The target is phosphomethylpyrimidine kinase, an enzyme of thiamine biosynthesis, though the sequence here may cover only part of it. The site combines a strand running from A74 to I77, its flanking loops, and a largely hydrophobic helical face.

Target sequence: MRKKVLTIAGSDSSGGAGIQADLKTMISNGVYGMSCITVITAQNTTGVTKVLEVSPEILDEQLKCVFEDIFPDAVKIGMVSNSELIEVIVKNLKNILQRIL

Starting nanobody: QVQLQESGGGLVQAGGSLRLSCAASERTSSLLVVGWFRQAPGREREFLAQIFWVIPDAYYAESVKDRTTISRDNAKNTVYLEMNNLNADDTGIYFCAAWTMGVIADLGEFPYWGQGTQVTVSS

The two are predicted to dock like this:
């Protein structure tokens, strides 16, 4: 199987940033890319008009679904300022780190 | 890219204590995890402890957990390692390492490492 990489980031409807840019880069480099969405933006090349942060519960479930099935070799965490979402990410990562260490 | 600088190494008497600092210099980095490792001459690098930046959790290697404390000072962007009751087996180079937002990190590895600080335990 190819190297598997998870990006945990926002969704950018313009495709220029967030999980969209990350997945494009992963495809270009022959990597099996996966994503967990932290925020949905209504965004084009000139700006962002609306933002919907995901709930901690749905982020947690996305992470569990990924880690239970196609365990990533590497992870990228995009910039996240919401402390509740950061806590969900870190708690899921510490469970993984305990299994690896 | 974050840069890590360890300090506080040197000569310590057996039975004594050490307190090491790891200063992170990066205005744009968001630290996620900081860990401490050590390497004795002729041996592989050994995990000691790690601390998470957002949650209060810390993890310790079983071999040192009874005498080791990792802590952080968020205002100074600095992590500390304290270890008591030192013995000759504690001699080695001590490294801090970090994982930050915005970078791809292989699971089980830290993407950023300091230069290390020497600790020598004398009898």
């Amino acid at each position: 199987m190819r190297k598997k990489v998870l990006t945990i980031a926002g969704s950018d409807s313009s495709g220029g940033a967030g999980i969209q840019a990350d997945l494009k880069t992963m495809i270009s480099n022959g990597v099996y890319g996966m994503s967990c969405i932290t925020v949905i933006t209504a965004q084009n090349t000139t700006g962002v008009t609306k933002v919907l942060e995901v709930s901690p519960e749905i982020l947690d479930e996305q992470l569990k679904c990924v880690f239970e099935d196609i365990f990533p070799d590497a992870v990228k965490i995009g910039m996240v300022s919401n402390s509740e979402l950061i806590e969900v990410i870190v708690k899921n990562l510490k469970n993984i780190l305990q299994r690896i260490l | 890219q974050v840069q890590l600088q360890e300090s506080g190494g040197g000569l310590v008497q057996a039975g004594g204590s050490l307190r090491l600092s790891c200063a992170a210099s990066e205005r744009t980095s968001s630290l996620l995890v900081v860990g401490w490792f050590r390497q004795a001459p002729g041996r592989e690098r050994e995990f000691l402890a790690q601390i998470f930046w957002v949650i209060p959790d810390a993890y310790y290697a079983e071999s040192v957990k009874d005498r080791t404390t990792i802590s952080r000072d968020n205002a100074k962007n600095t992590v500390y390692l304290e270890m008591n009751n030192l013995n000759a087996d504690d001699t080695g180079i001590y490294f801090c390492a970090a994982w930050t937002m915005g970078v791809i990190a292989d699971l089980g590895e830290f993407p950023y490492w300091g230069q290390g600080t020497q600790v020598t335990v004398s009898s």

Both chains are numbered sequentially, without antibody numbering. At the start, the binder's CDR3 pairs with the target strand through backbone hydrogen bonds, CDR2 lies against the helix, and L32 in CDR1 rests on target I77. All structures and binding outcomes here are computational estimates, and none has been measured. Each round applies its swaps to the best design so far and is compared with it.

What do S30G, V54S and D57Y do together? Binder S30 grazes target M79, V54 rests on I86 and E87, and D57 forms a salt bridge with K94. The prediction hardly moves, so the starting design stays. S54 only brushes I86, while Y57 lies against K94 and hydrogen-bonds to target Q98. The new contacts may offset those given up.

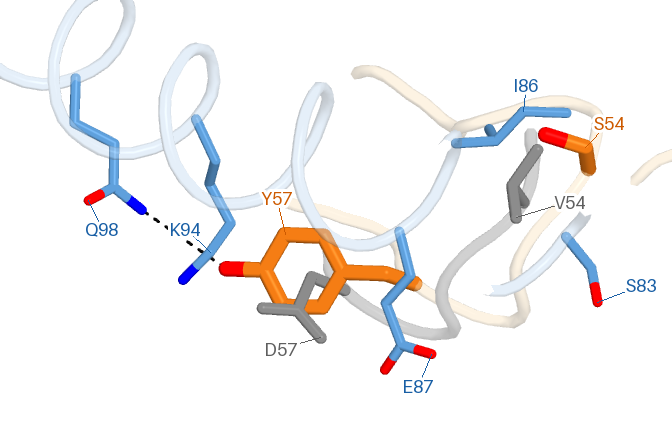
V54S and D57Y, with old side chains in gray, new ones in orange, and target residues including I86, E87, K94 and Q98 in blue. Throughout, dashed lines are the polar contacts of just the one model drawn; the text goes by what most predictions agree on, which may be fewer bonds.

How about L32F, V103F and I104D? Binder L32 touches target I77, while in CDR3, V103 skims the strand and I104 leans on K76. The result is a predicted loss. F32 reaches further, to target I89, V90 and L93, and F103 and D104 keep their predecessors' neighbors. Extra contact evidently does not guarantee a better prediction.

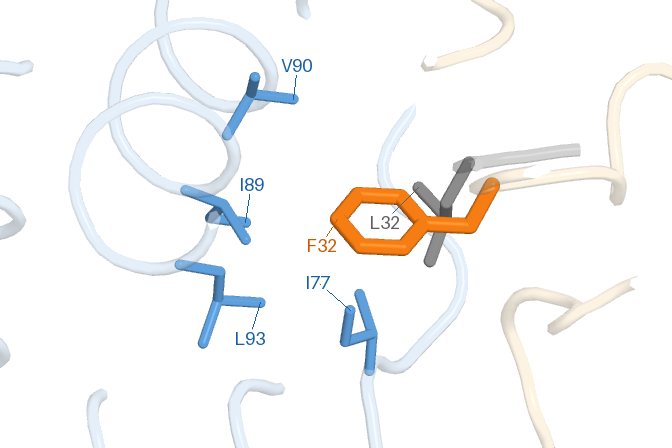
L32F among target I77, I89, V90 and L93.

What happens with L32T and D106S, replacing the leucine on target I77 and the CDR3 aspartate that pairs with target K3? This design scores far below the start. T32 makes only glancing contact, and S106 loses the salt bridge. Either could matter, though a small polar threonine seems poorly suited to covering hydrophobic I77.

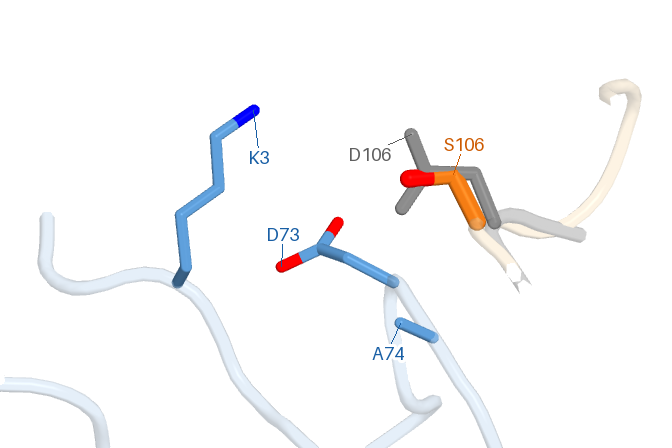
D106S near target K3, D73 and A74.

What does I104D do alone, where the isoleucine lies along target K76? By the model, it makes binding less likely. D104 still touches K76, but no salt bridge appears despite the opposite charges. Partly burying an unpaired carboxylate may be the cost, and could also account for the second round's loss.

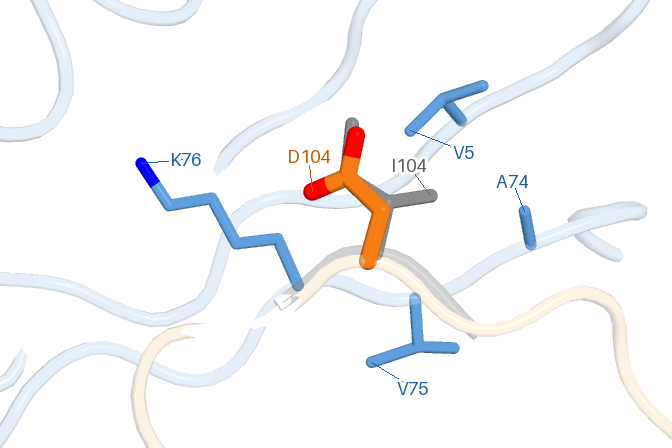
I104D beside target V5, A74, V75 and K76.

And D106L, which puts leucine in place of the aspartate paired with target K3? It scores level with the start and is not kept. L106 only brushes target D73 and A74, so the salt bridge looks dispensable. That points toward L32T in the third round's large loss, although serine at 106 is not tested alone.

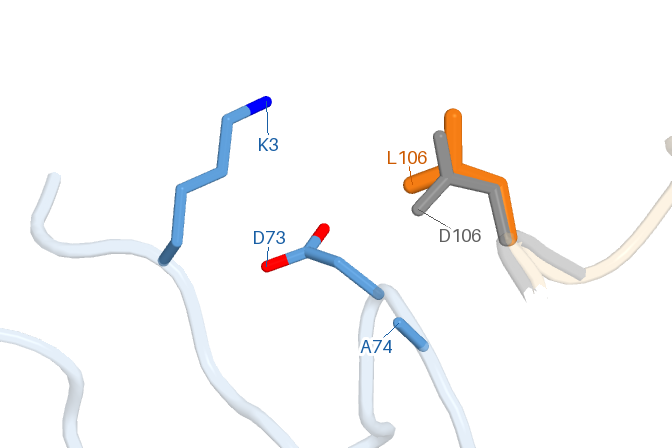
D106L with target K3, D73 and A74.

Does S30M, lengthening a CDR1 side chain that just reaches target M79, make a difference? The model sees essentially none, and serine stays. M30 settles against M79, but this contact, probably at the rim of the site, seems to add little.

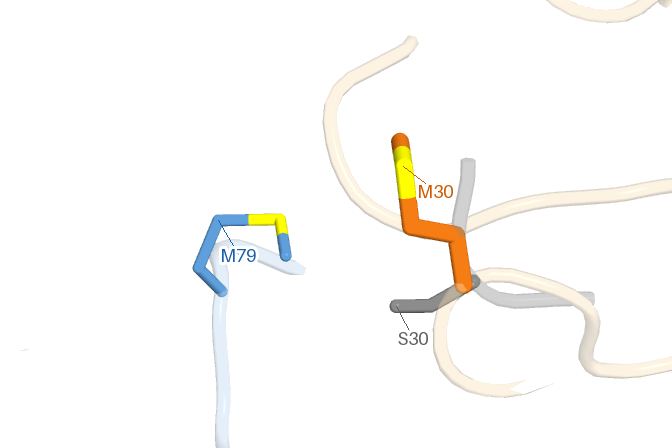
S30M next to target M79.

What about T28M, at a CDR1 position with no lasting target contact? It brings a predicted loss. M28 does not engage the target either, while over in CDR2, Y59 shifts from target Q98 to L101. The contacts do not clearly explain this result.

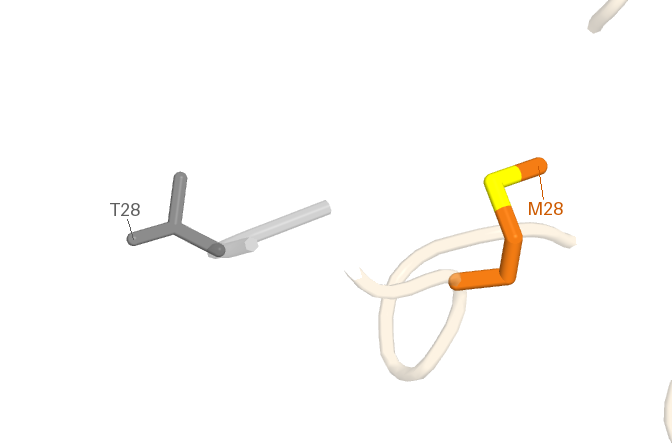
T28M, with the old binder laid onto the new pose and no target residue close enough to draw.

How do V54A, I104T and D106R fare? The outgoing valine touches target I86 and E87, the isoleucine K76, and the aspartate K3. Together they give a predicted gain, and all three carry forward. A54 and T104 touch the target only lightly, R106 sits near the like-charged K3, and binder M101 picks up target I77. Smaller side chains may let the loops settle more comfortably, but no single swap can be credited.

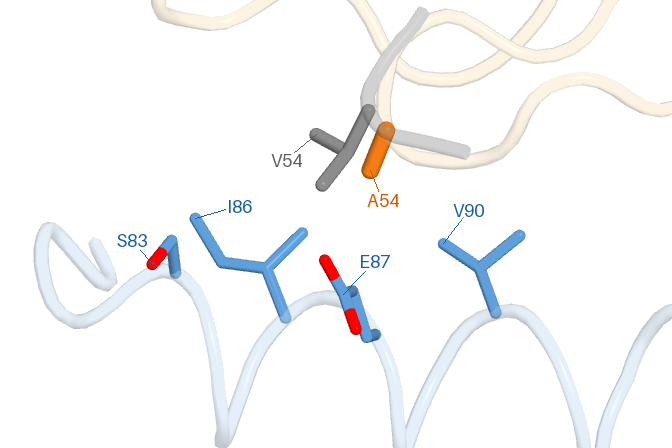
V54A facing target S83, I86, E87 and V90.

What comes of L107Y? This CDR3 leucine nestles among target F71, V75 and I96, and its backbone hydrogen-bonds to that of D73. The variant scores below the best design so far. Y107 touches a wider patch, but the backbone bond disappears, as does binder M101's contact with I77. The larger ring probably nudges CDR3 out of alignment with the strand.

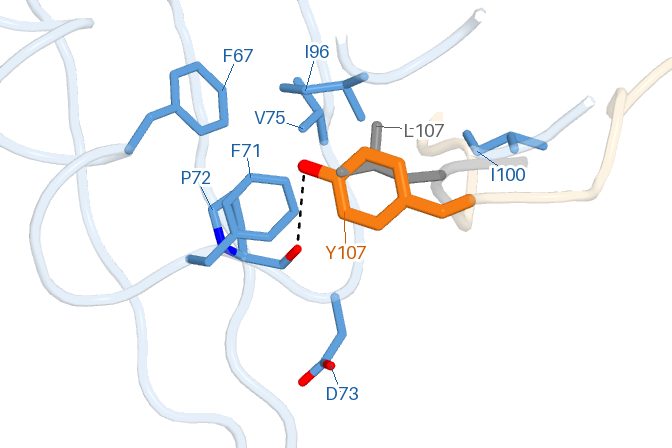
L107Y among target residues including F71, D73, V75, I96 and I100.

What if L32Y, A105I and L107I come together? Binder L32 covers target I77, A105 pairs its backbone with V75, and L107 fills the hollow by F71. The predicted loss is large. Both isoleucines keep their backbone bonds, but I107 leaves F71 and V75, Y32 has no stable contact, and binder W99 loses V75. Backbone pairing seems insufficient without well-fitted hydrophobic side chains around it.

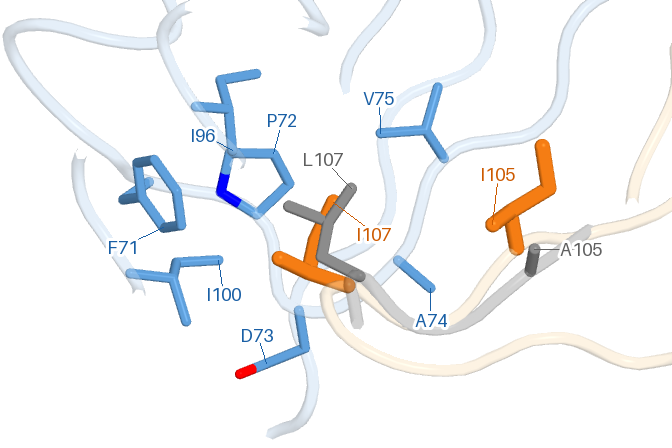
L107I and A105I along target F71 to V75, with I96 and I100.

What do the conservative CDR1 swaps L32I and V33I bring? L32 sits on target I77, and V33 grazes L97. The model finds this design more likely to bind, so both are kept. The isoleucines have the same partners as before, while binder L107 adds target L97. A subtle improvement in hydrophobic fit is plausible, from either swap or both.

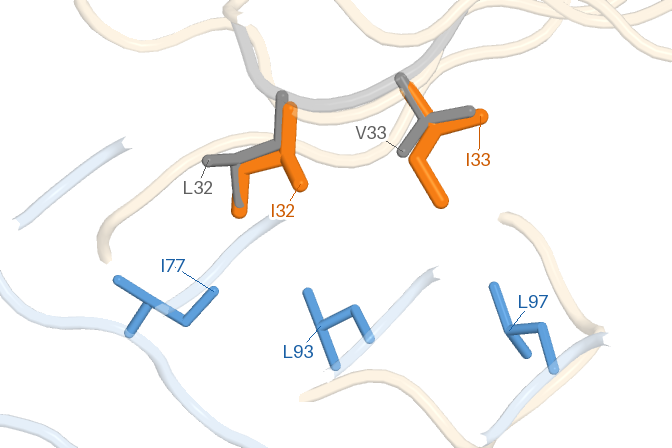
L32I and V33I near target I77, L93 and L97.

How does R106F fare, given that the arginine lies near the positive charge of target K3? The prediction is about the same, and arginine remains. F106 removes the like-charge pairing and rests on target D73 and A74. As with D106L, charge here appears to matter little.

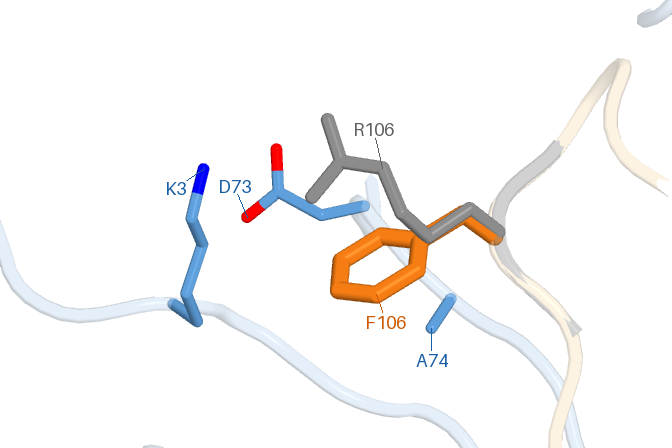
R106F beside target K3, D73 and A74.

What follows from R27L and M101T? R27 in CDR1 has no regular partner, whereas M101 in CDR3 spans target I77, M79 and I86. There is no clear predicted change, and neither is adopted. T101 touches I77 and G78, and binder F52 gains L93, which may make up for threonine's shorter reach.

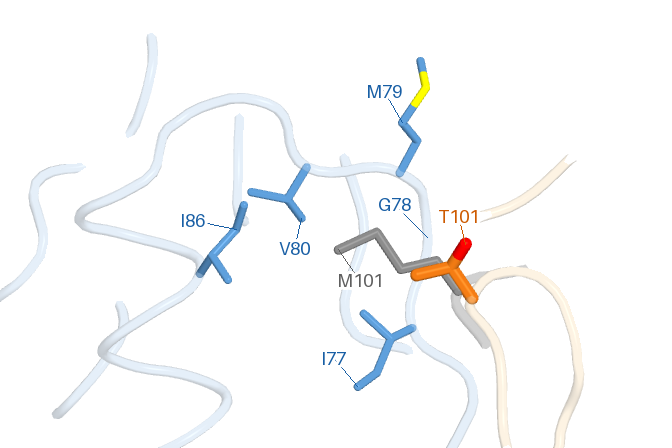
M101T with target I77, G78, M79, V80 and I86.

Does P56G matter, at a CDR2 proline with no consistent target contact? It scores above the best design so far and takes its place. G56 makes no lasting contact either, so the contacts offer no explanation. Glycine allows backbone angles that proline forbids, which may ease the loop's fit against the helix.

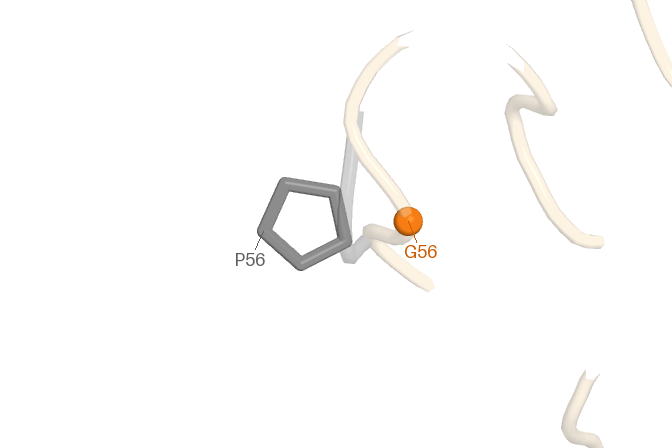
P56G, with no target residue near enough to draw.

Where do I32Q, F52Y and D57R lead? Binder I32 touches target I77, F52 lies across V90, K94 and L97, and D57 pairs with K94. Binding becomes far less likely, by the model. Q32 hydrogen-bonds to the backbone of target G78, Y52 retains only V90, and R57 pairs with E87 instead. Binder I55 moves from V90 and K91 to S83 and I86, suggesting that CDR2 slides along the helix at a cost the new polar bonds cannot repay.

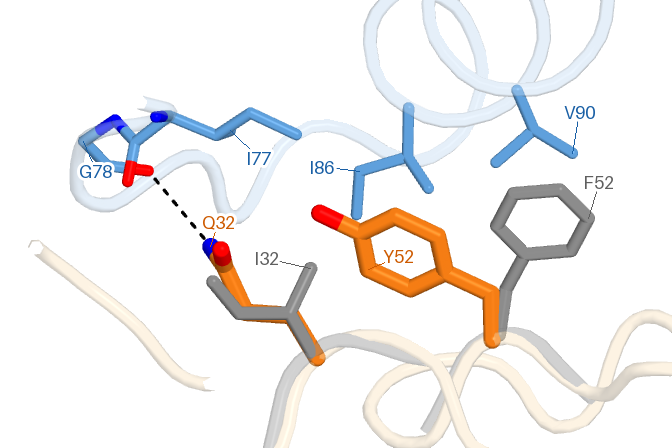
F52Y and I32Q near target I77, G78, I86 and V90, with the old binder laid onto the new pose.

What about I32L and A54V, both returns to starting residues, along with R106P? I32 touches target I77, A54 now rests on V90, and R106 neighbors K3. The combination is a predicted loss. L32 keeps I77, V54 meets I86 instead of V90, P106 skims D73 and A74, and binder I55 loses E87. The reversions may undo earlier gains, or proline may strain the backbone between the hydrogen-bonded A105 and L107.

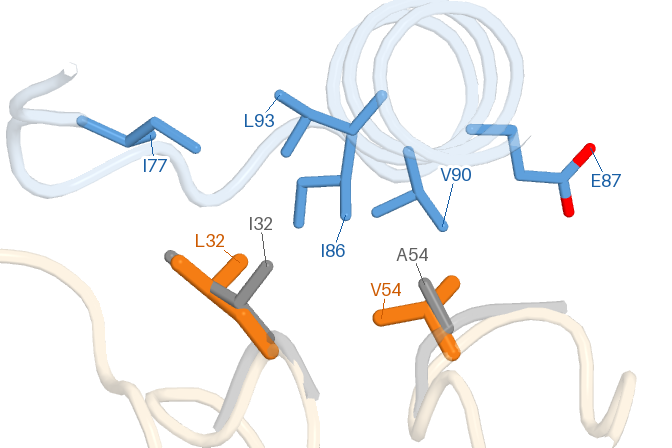
A54V and I32L with target I77, I86, E87, V90 and L93.

What does F52E do, replacing the ring that covers target V90, K94 and L97? It scores far below the best design so far. E52 holds only V90 and forms no salt bridge with K94, while binder A54 and I55 both slip off V90. The phenyl ring probably anchors CDR2 on a surface too hydrophobic for a carboxylate.

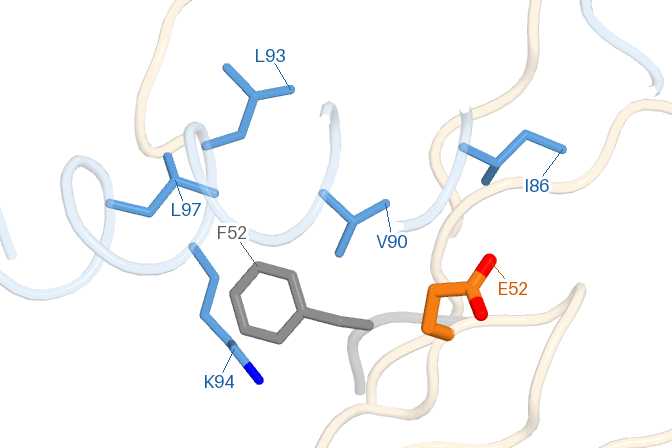
F52E against target I86, V90, L93, K94 and L97.

How does CDR3 respond to M101L, V103F and T104D? M101 reaches target I77, M79, V80 and I86, while V103 and T104 lightly touch the strand. A large predicted loss follows. L101 keeps only I77, F103 still just skims the strand, and D104 lies against K76. Aspartate at 104 is a likely contributor, given its earlier loss alone, and the other swaps may add to it.

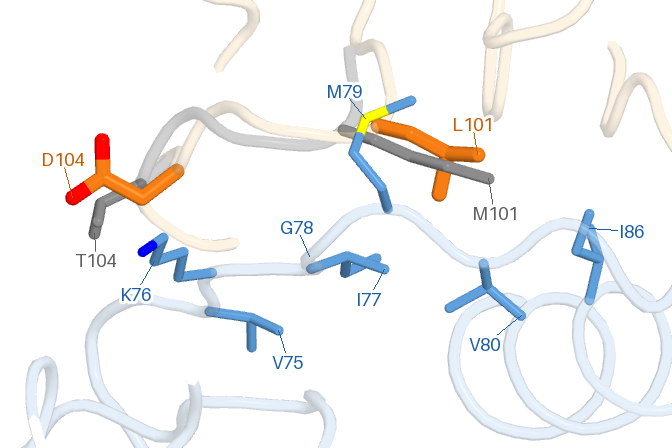
M101L and T104D along target V75 to V80, with I86.

The best design overall comes from the P56G round. It carries L32I, V33I, V54A, P56G, I104T and D106R, scores far above the start, and has a confidently predicted interface.

Final nanobody: QVQLQESGGGLVQAGGSLRLSCAASERTSSLIIVGWFRQAPGREREFLAQIFWAIGDAYYAESVKDRTTISRDNAKNTVYLEMNNLNADDTGIYFCAAWTMGVTARLGEFPYWGQGTQVTVSS

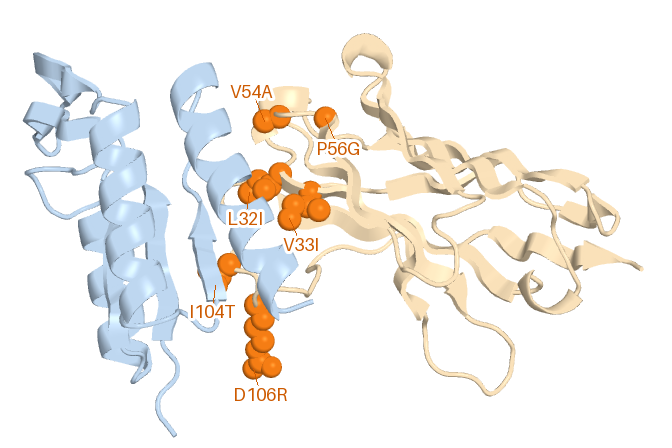
The final complex, with the target in pale blue, the binder in pale orange, and side chains that differ from the start as orange spheres.

For this target, the predictions favor backbone pairing surrounded by closely fitted hydrophobic side chains. Binder G102, A105 and L107 bond to the backbone of target I77, V75 and D73. Around them, the model prefers leucine at 107 and an aliphatic residue such as isoleucine at 32, with W99, never varied, covering target V75, I77 and L93. On the helix it favors phenylalanine at binder position 52, accompanied by a small A54, hydrophobic I55, flexible G56, and D57 paired with target K94. Binder positions 30 and 106 tolerate varied chemistry.

The predictions argue against acidic residues at binder positions 52 and 104, tyrosine at 107 and methionine at 28. Polar residues at 32 also look risky, though they appear only alongside other swaps. Keeping CDR3 on the strand and CDR2 seated on the helix seems to count for more, in the model, than adding contacts or matching nearby charges.